# Designing a nanobody against nitrile hydratase subunit beta

The target is nitrile hydratase subunit beta from Rhizobiaceae: MNTANLQLEGLIMAVAAISDTLVAKGVVTHQEIAAALGQAERAVDRDNDHELSDSNRAATLFPIRVLLLANEAAQRGKTFTFSDYAELVGKLT

The starting nanobody, numbered sequentially like the target: QVQLVESGGGLVQVGGSLRLSCVVSGSISILNKIGWYRQAPGKRREMVADIYLSGDLDYAGSVKGRFTISRDNAKKTSYLQMNNVKPEDTGVYYCRLFQDKYYWGQGTQVTVSS

Folding the sequences together gives this model.
């Protein structure tokens, strides 16, 4: 397993943990987190076209979509592993 | 491996309603981005509506306020509710899914008659 991929996994899950903490302290709601991540999703998707292949665009969207799923799970009081979220998004070979 | 099957097309009178369904099968778990495109004879395929993983929606200006896209991730299905249809809505409606790449359905014919 590539060290950079492990560091990215750690970073994604650290962001999810920080986000959950902010929600728990009442700083933001899960809905506000979802809205911010949705804006990022649309922004990356709209920047696509001639500069990025489908594969590269999917790769750029992957962390955003993992965080969307993690936020949705936390809203239901659940937490899954990075591998669980990654499988749902479909980043598997 | 991933297959999209549209259904619900047919003949509908001007001003009427029709509901299209797109069922996704294969080795995917959740619909990252799913939408509907249409193609009239002799024209290019155009976007009708998209729904993102976040739930955010995009609509073509020509259908805004008349069509509603939705999805059910548990059933891996997207719906397009077409209300107040017009003759210019006639065409083949395709479901499109973006996961690792774009996947297309085979299309379902919608014909708006007066």
């Amino acid at each position: 397993m590539n060290t950079a991929n492990l560091q990215l996994e750690g970073l994604i899950m650290a962001v999810a943990a920080i986000s959950d903490t902010l929600v728990a302290k009442g700083v933001v709601t899960h809905q506000e987190i979802a809205a911010a991540l949705g804006q990022a999703e649309r922004a990356v998707d709209r920047d696509n076209d001639h500069e990025l292949s489908d594969s590269n665009r999917a790769a750029t969207l992957f962390p955003i979509r993992v965080l969307l799923l993690a936020n949705e799970a936390a809203q239901r009081g659940k937490t899954f592993t990075f591998s669980d979220y990654a499988e749902l998004v479909g980043k598997l070979t | 491996q991933v297959q999209l099957v549209e259904s619900g097309g047919g003949l509908v009178q001007v001003g009427g309603s029709l509901r299209l369904s797109c069922v996704v099968s294969g080795s995917i778990s959740i619909l990252n981005k799913i939408g509907w495109y249409r193609q009239a004879p002799g024209k290019r395929r155009e976007m009708v509506a998209d729904i993102y993983l976040s739930g955010d929606l995009d609509y073509a200006g020509s259908v805004k306020g008349r069509f509603t896209i939705s999805r059910d991730n548990a059933k891996k299905t997207s719906y397009l509710q077409m209300n107040n249809v017009k003759p210019e809505d006639t065409g083949v409606y395709y479901c499109r899914l973006f996961q690792d790449k774009y996947y297309w359905g085979q299309g379902t014919q919608v014909t708006v008659s007066s």

All structures and binding outcomes here were computed, and none was measured.

## CDR2 and the target's charged helix

Step 1 was Y52F, with which the binder likely ranked above the running best, at that point the starting design. The binder's Y52 had rested against target E41, R42 and D45 and hydrogen-bonded to D45. Phenylalanine lost that bond but kept the same neighbours. The hydroxyl thus seemed dispensable, although the contacts did not explain the gain. F52 was carried forward.

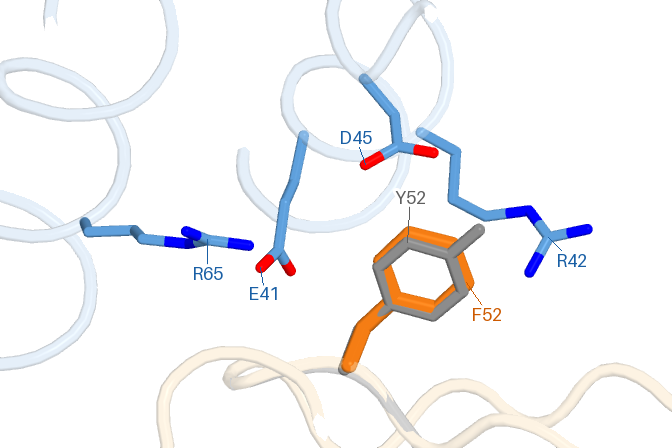
Y52F beside target E41, R42, D45 and R65, with the old side chain gray, the new one orange and target residues blue. In every panel, a dashed line is a polar contact in that particular model; the description keeps to bonds found in a majority of the models.

## CDR3 and its neighbouring loops

Step 2 combined S29R, I30Q and F98Q. Of the running best and this variant, the better predicted binder was the running best. R29 traded target L88 for a salt bridge to E87, and Q30 kept target L88 but lost L69. The ring of F98 had covered target D54, R57, A58 and L61, whereas glutamine hydrogen-bonded to D45 and R65. The binder's K33 and R96 also lost salt bridges to target D47. The new polar contacts apparently did not repay these losses.

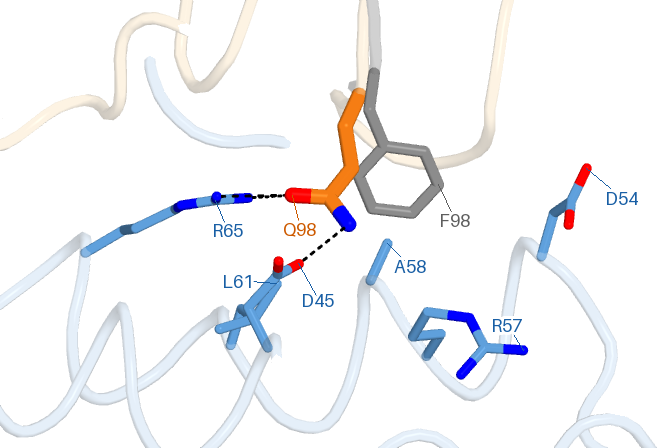
F98Q with target D45, D54, R57, A58, L61 and R65.

Step 3, comprising D50F, D58N and D100G, was classed as strongly affinity-reducing in the prediction. The binder's D50 had sat near the like charge of target D47, D58 had paired with target R42, and D100 had grazed target D54, S55 and A58. The variant could not be placed reliably on the target, so the cost of removing these acids could not be traced to any one of them.

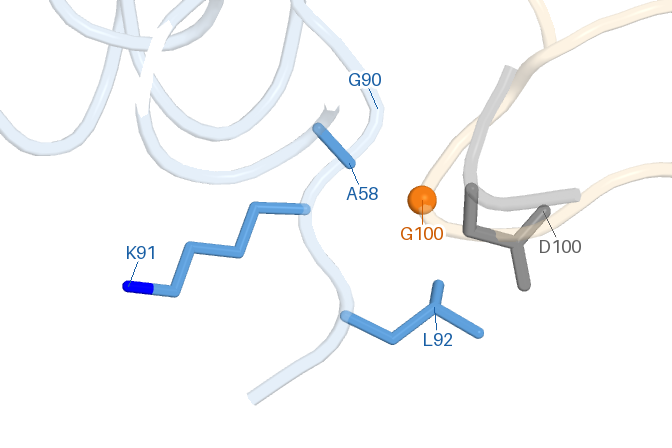
D100G near target A58, G90, K91 and L92.

Step 4 introduced D58E, D100N and Y102T, and the predicted affinity exceeded that of the running best. E58 gave up the salt bridge to target R42, while N100 settled against target L92. Y102 had lain against target D54 and R57 and hydrogen-bonded to D47; the smaller threonine bonded to D54 through both backbone and side chain. The backbones of binder F98 and Q99 gained hydrogen bonds to target R65, although K101 left target D54. A better-seated CDR3 may explain the gain. All three edits were kept.

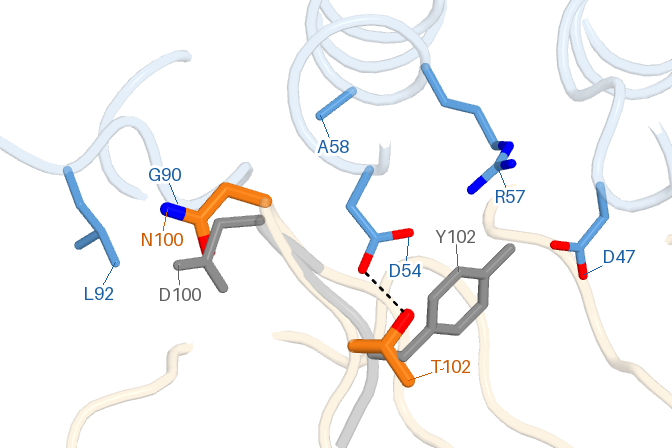
D100N and Y102T with target D47, D54, R57, A58, G90 and L92.

## The contacts around target E41, R42 and R65

Step 5, made of F52L, D56L and F98V, was predicted to weaken binding greatly. It removed the ring lying over target E41, R42 and D45, the acid beside target R42, and the ring covering target A58 and L61. No trustworthy complex emerged. Smaller aliphatic side chains may have been poor substitutes for broad aromatic faces, but the edits were not tested separately.

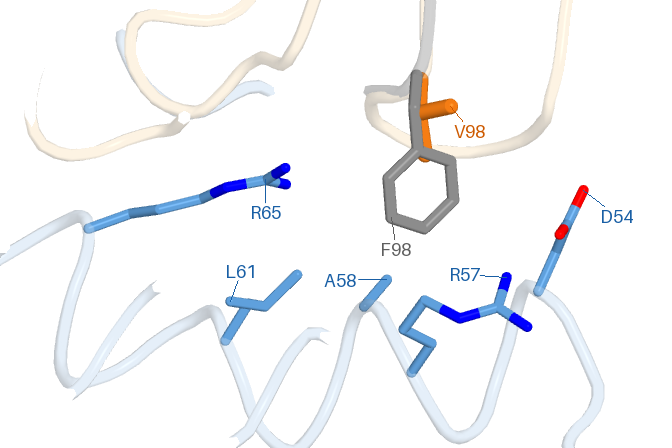
F98V, laid onto the earlier design's pose, with target D54, R57, A58, L61 and R65.

Step 6 brought N32L, F52H and S54W, with which the binder likely ranked far below the running best. N32 had touched target R65 and hydrogen-bonded to the backbone of V89, a bond the leucine side chain cannot make. Histidine put a more polar ring at position 52. S54 had hydrogen-bonded to target E41 beside L68, where tryptophan may have been too bulky. The variant's placement was too uncertain to check these ideas.

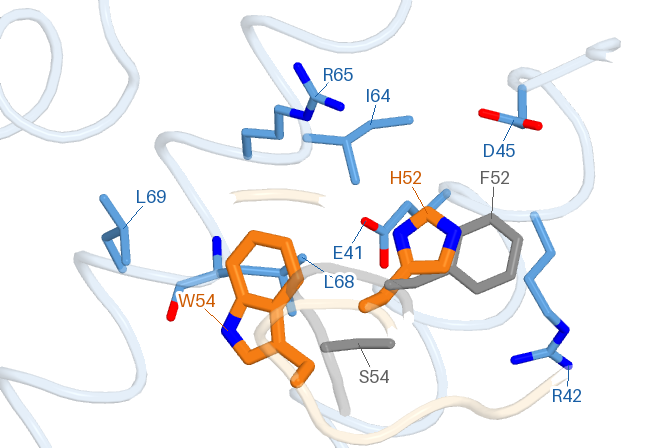
S54W and F52H, laid onto the earlier design's pose, with target E41, R42, D45, R65 and L68.

Step 7 tried N32Y, S54Y and N100L. Between this variant and the running best, the prediction favored the running best by a wide margin. The edits enlarged the residues facing target R65 and E41 and made the one beside target L92 nonpolar. Again no dependable binding mode appeared. Like step 6, this one put a large ring in place of S54, which suggested crowding there without isolating it.

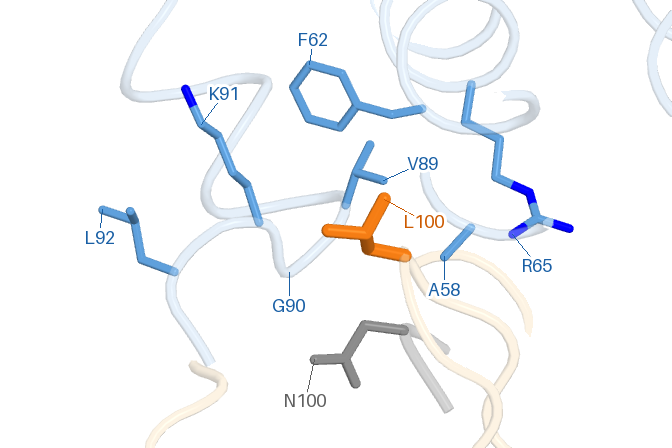
N100L among target A58, F62, R65, V89 and L92.

## CDR1, CDR3 and the target's nonpolar patch

Step 8 was N32F alone, which the prediction classed as roughly affinity-neutral. Phenylalanine gave up the hydrogen bond to the backbone of target V89, but spread over target R65, L69, L88 and V89. Meanwhile the binder's S29 lost touch with target L88, and K33 sat less snugly against target D45. The added nonpolar contact seemed only to balance the losses, and the edit was not kept.

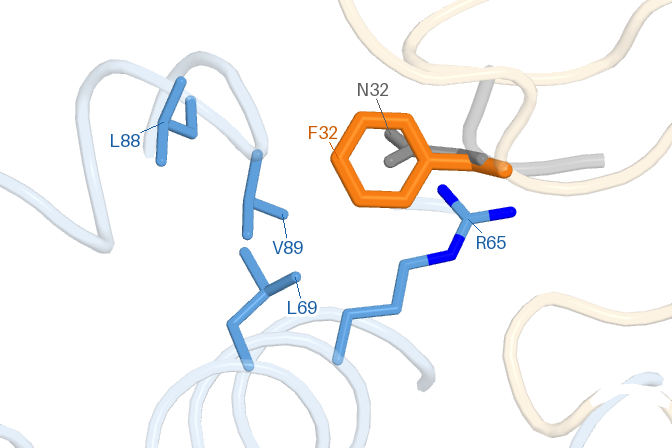
N32F with target R65, L69, L88 and V89.

Step 9 combined I30R, N32Q and F98S, and the expected affinity trailed far behind that of the running best. R30 left target L69 and L88 for a salt bridge to E72. Q32 kept the bond to the target's V89 backbone and added one to R65. S98 merely brushed target R65, abandoning the surface the ring had covered, and binder Q99 lost its backbone bond to R65. As in step 2, polar replacements at 30 and 98 seemed a poor trade, even with a new bridge from binder E58 to target R46.

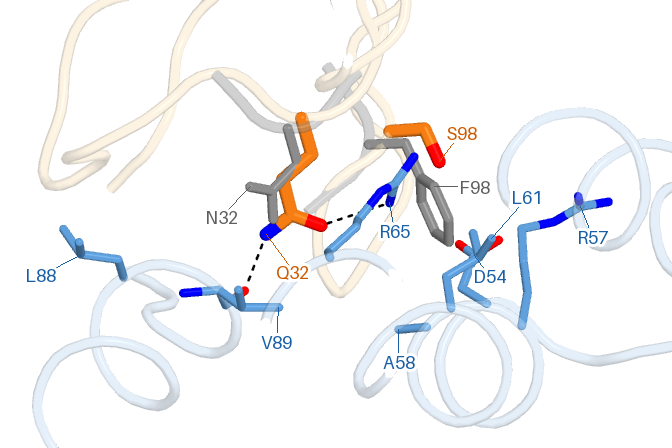
N32Q and F98S with target D54, R57, L61, R65, L88 and V89.

Step 10, with S29Y, L53N and F98R, was modelled as weakening binding severely. S29 had touched target L88, and L53 had nestled against target R65, L68 and L69. Asparagine offered less nonpolar surface there, while arginine at 98 would have brought positive charge near target R57 and R65. Both were plausible penalties, but the variant gave no reliable structure to examine.

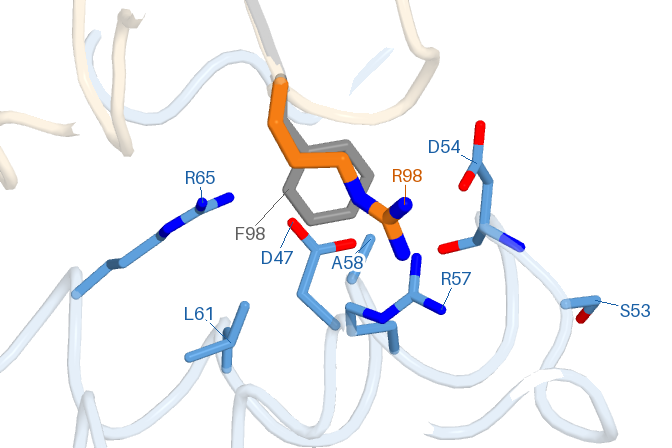
F98R, laid onto the earlier design's pose, with target D54, R57, A58, L61 and R65.

Step 11 joined N32F to Q99I and N100D, and with these the binder likely ranked above the running best. F32 lay against target R65, L69, Y85 and L88. I99 preserved the backbone bond to target R65 and added contact with V89, while D100 only skimmed the target and binder S29 left target L88. Since N32F alone had been neutral, the gain needed at least one companion edit, perhaps because isoleucine extended the nonpolar cover. All three were carried forward.

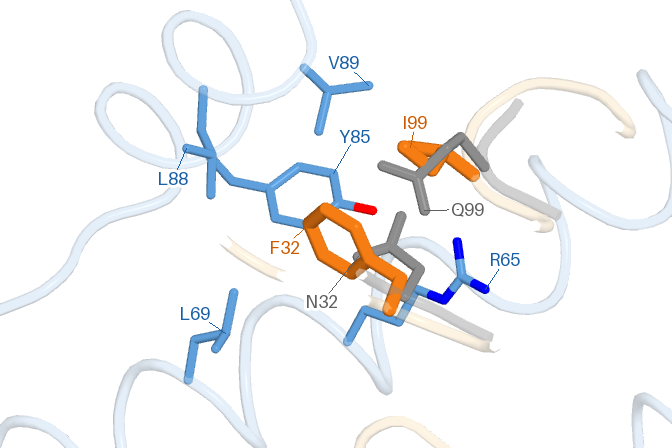
N32F and Q99I with target R65, L69, Y85, L88 and V89.

Step 12 was F32A. Of this variant and the running best, the latter was by far the better predicted binder. Alanine retained contact with target R65 but could not reach L69, Y85 or L88. Binder S29 regained target L88 and E58 paired with target R46, without making up the difference. Alanine probably suffered from offering neither asparagine's hydrogen bond nor phenylalanine's broad surface.

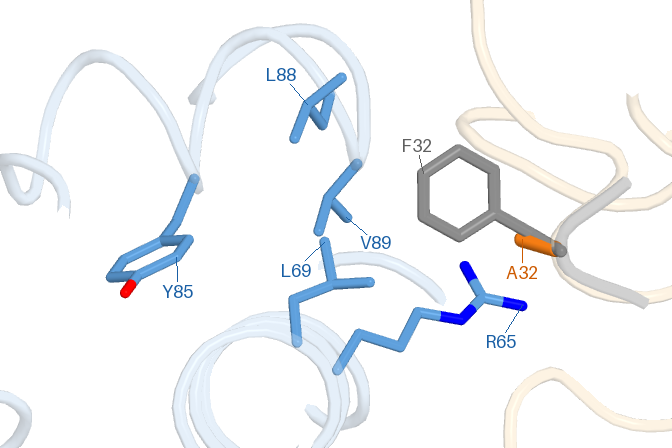
F32A with target R65, L69, Y85, L88 and V89.

## CDR2 and the flanking contacts

Step 13, comprising F32L, F52D and S54F, fell in the strongly affinity-reducing class by prediction. It shrank the side chain on the target's nonpolar patch, put an acid near target E41 and D45, and removed the serine hydroxyl beside target E41. Charge repulsion and crowding were reasonable suspects, but the complex could not be modelled with any certainty.

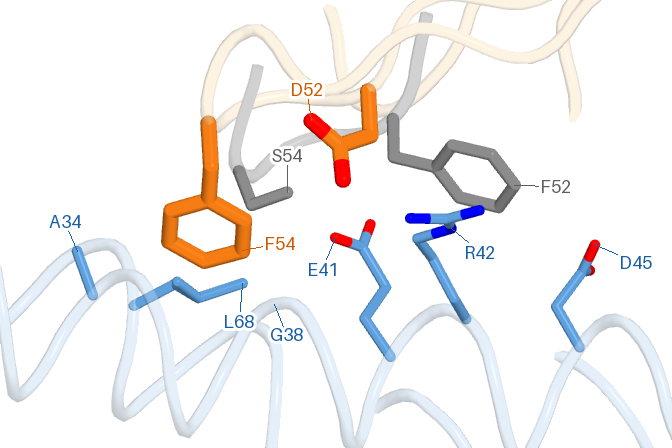
S54F and F52D, laid onto the earlier design's pose, with target G38, E41, R42, D45 and L68.

Step 14 was the reversal F52Y, whose computed affinity about equalled that of the running best. Tyrosine rested against target E41, R42 and D45 as phenylalanine had, without recovering its original bond to D45. The binder's D56 lost a salt bridge to target R42. The advantage seen in step 1 thus seemed to depend on the surrounding sequence. F52 stayed.

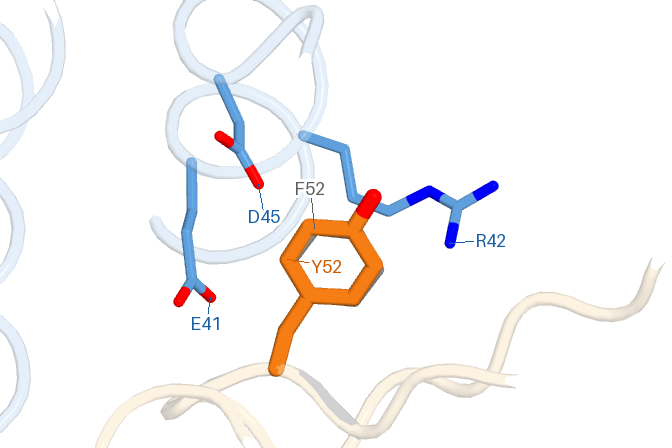
F52Y beside target E41, R42 and D45.

Step 15 made I30S, F52Y and L53M, which together were predicted to weaken binding sharply. Y52 and M53 kept their predecessors' contacts, but S30 no longer held target L69 or L88. Binder F32 also lost target Y85 and L88, although S29 gained contact with L88 and a bond to its backbone. With F52Y neutral on its own, a loosened CDR1 was the likeliest cause, though methionine could not be cleared.

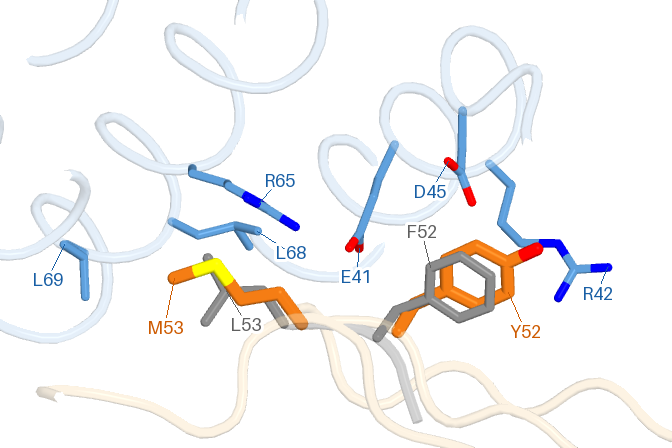
L53M and F52Y with target E41, R42, D45, R65, L68 and L69.

Step 16 tested K33Q, L53N and D56S, with which the binder likely ranked far below the running best. Q33 reduced a salt bridge with target D45 to a hydrogen bond, and binder D50 now lay near that same acid. S56 still touched target R42 but could not pair with its charge. N53 kept the backbone bond to target E41 and contact with L68, but lost R65 and L69. Both charge pairing and nonpolar fit appeared to suffer.

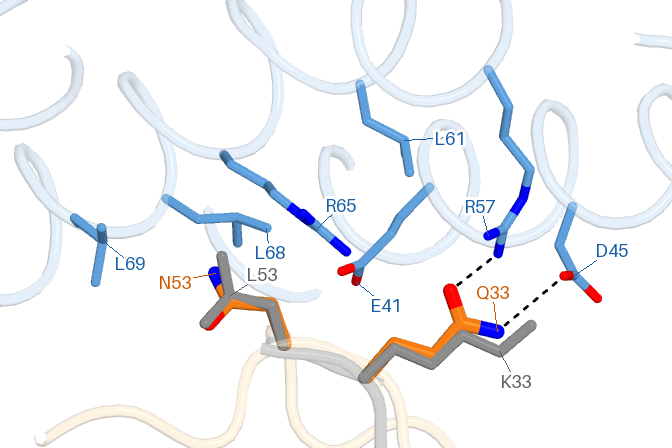
L53N and K33Q with target E41, D45, R65, L68 and L69.

Step 17 combined L57I, F98Y and I99V, and of the two designs the running best was the far better predicted binder. Binder position 57 made no lasting contact before or after. Y98 covered the same surface as phenylalanine and bonded to the backbones of target D54 and A58, but lost its own backbone bond to R65. V99 shifted from target V89 to L92, binder F32 lost target L88, and binder E58 paired with target R46. These modest changes did not fully explain so large a drop.

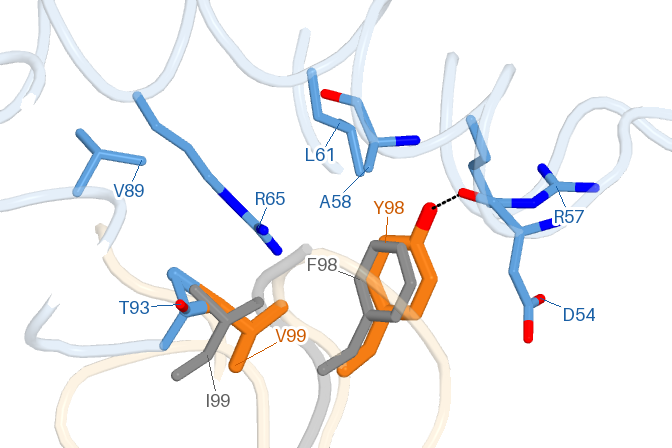
F98Y and I99V with target D54, R57, A58, L61, R65 and V89.

## What the target wants from a binder

The best design overall came from step 11: QVQLVESGGGLVQVGGSLRLSCVVSGSISILFKIGWYRQAPGKRREMVADIFLSGDLEYAGSVKGRFTISRDNAKKTSYLQMNNVKPEDTGVYYCRLFIDKTYWGQGTQVTVSS

It differed from the start by N32F, Y52F, D58E, Q99I and Y102T, with position 100 back to aspartate. It was predicted to bind far better than the start, through a confidently modelled interface.

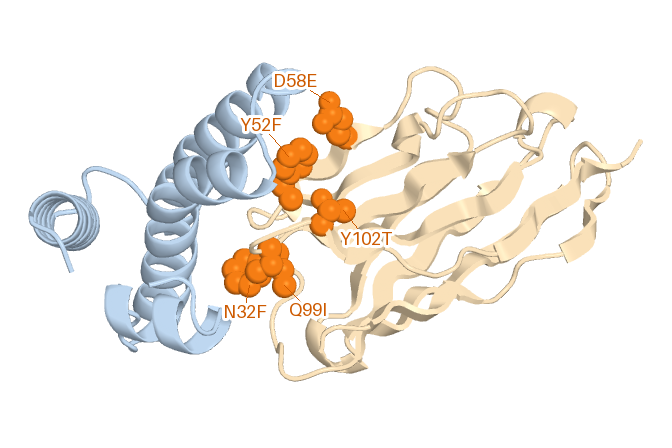
The whole final complex, with the target pale blue, the binder pale orange and side chains that differ from the start as orange spheres.

The predictions favored nonpolar cover of target L68, L69, Y85, L88 and V89, supplied by the binder's I30, F32, L53 and I99. They also favored phenylalanine at 98, over target A58 and L61, and phenylalanine or tyrosine at 52, against the charged helix. Around these, the preferred polar partners were K33 for target D45, D56 for R42, a small S54 for E41 and T102 for D54, with the CDR3 backbone bonding to R65.

The predictions disfavored alanine at 32, the clearest isolated loss. On the weaker evidence of combined edits, they also disfavored polar residues at 30 and 53, large rings at 54, stripping the charges from 33 and 56, and every replacement tried for F98. New salt bridges at the rim did not rescue variants that had lost nonpolar contact.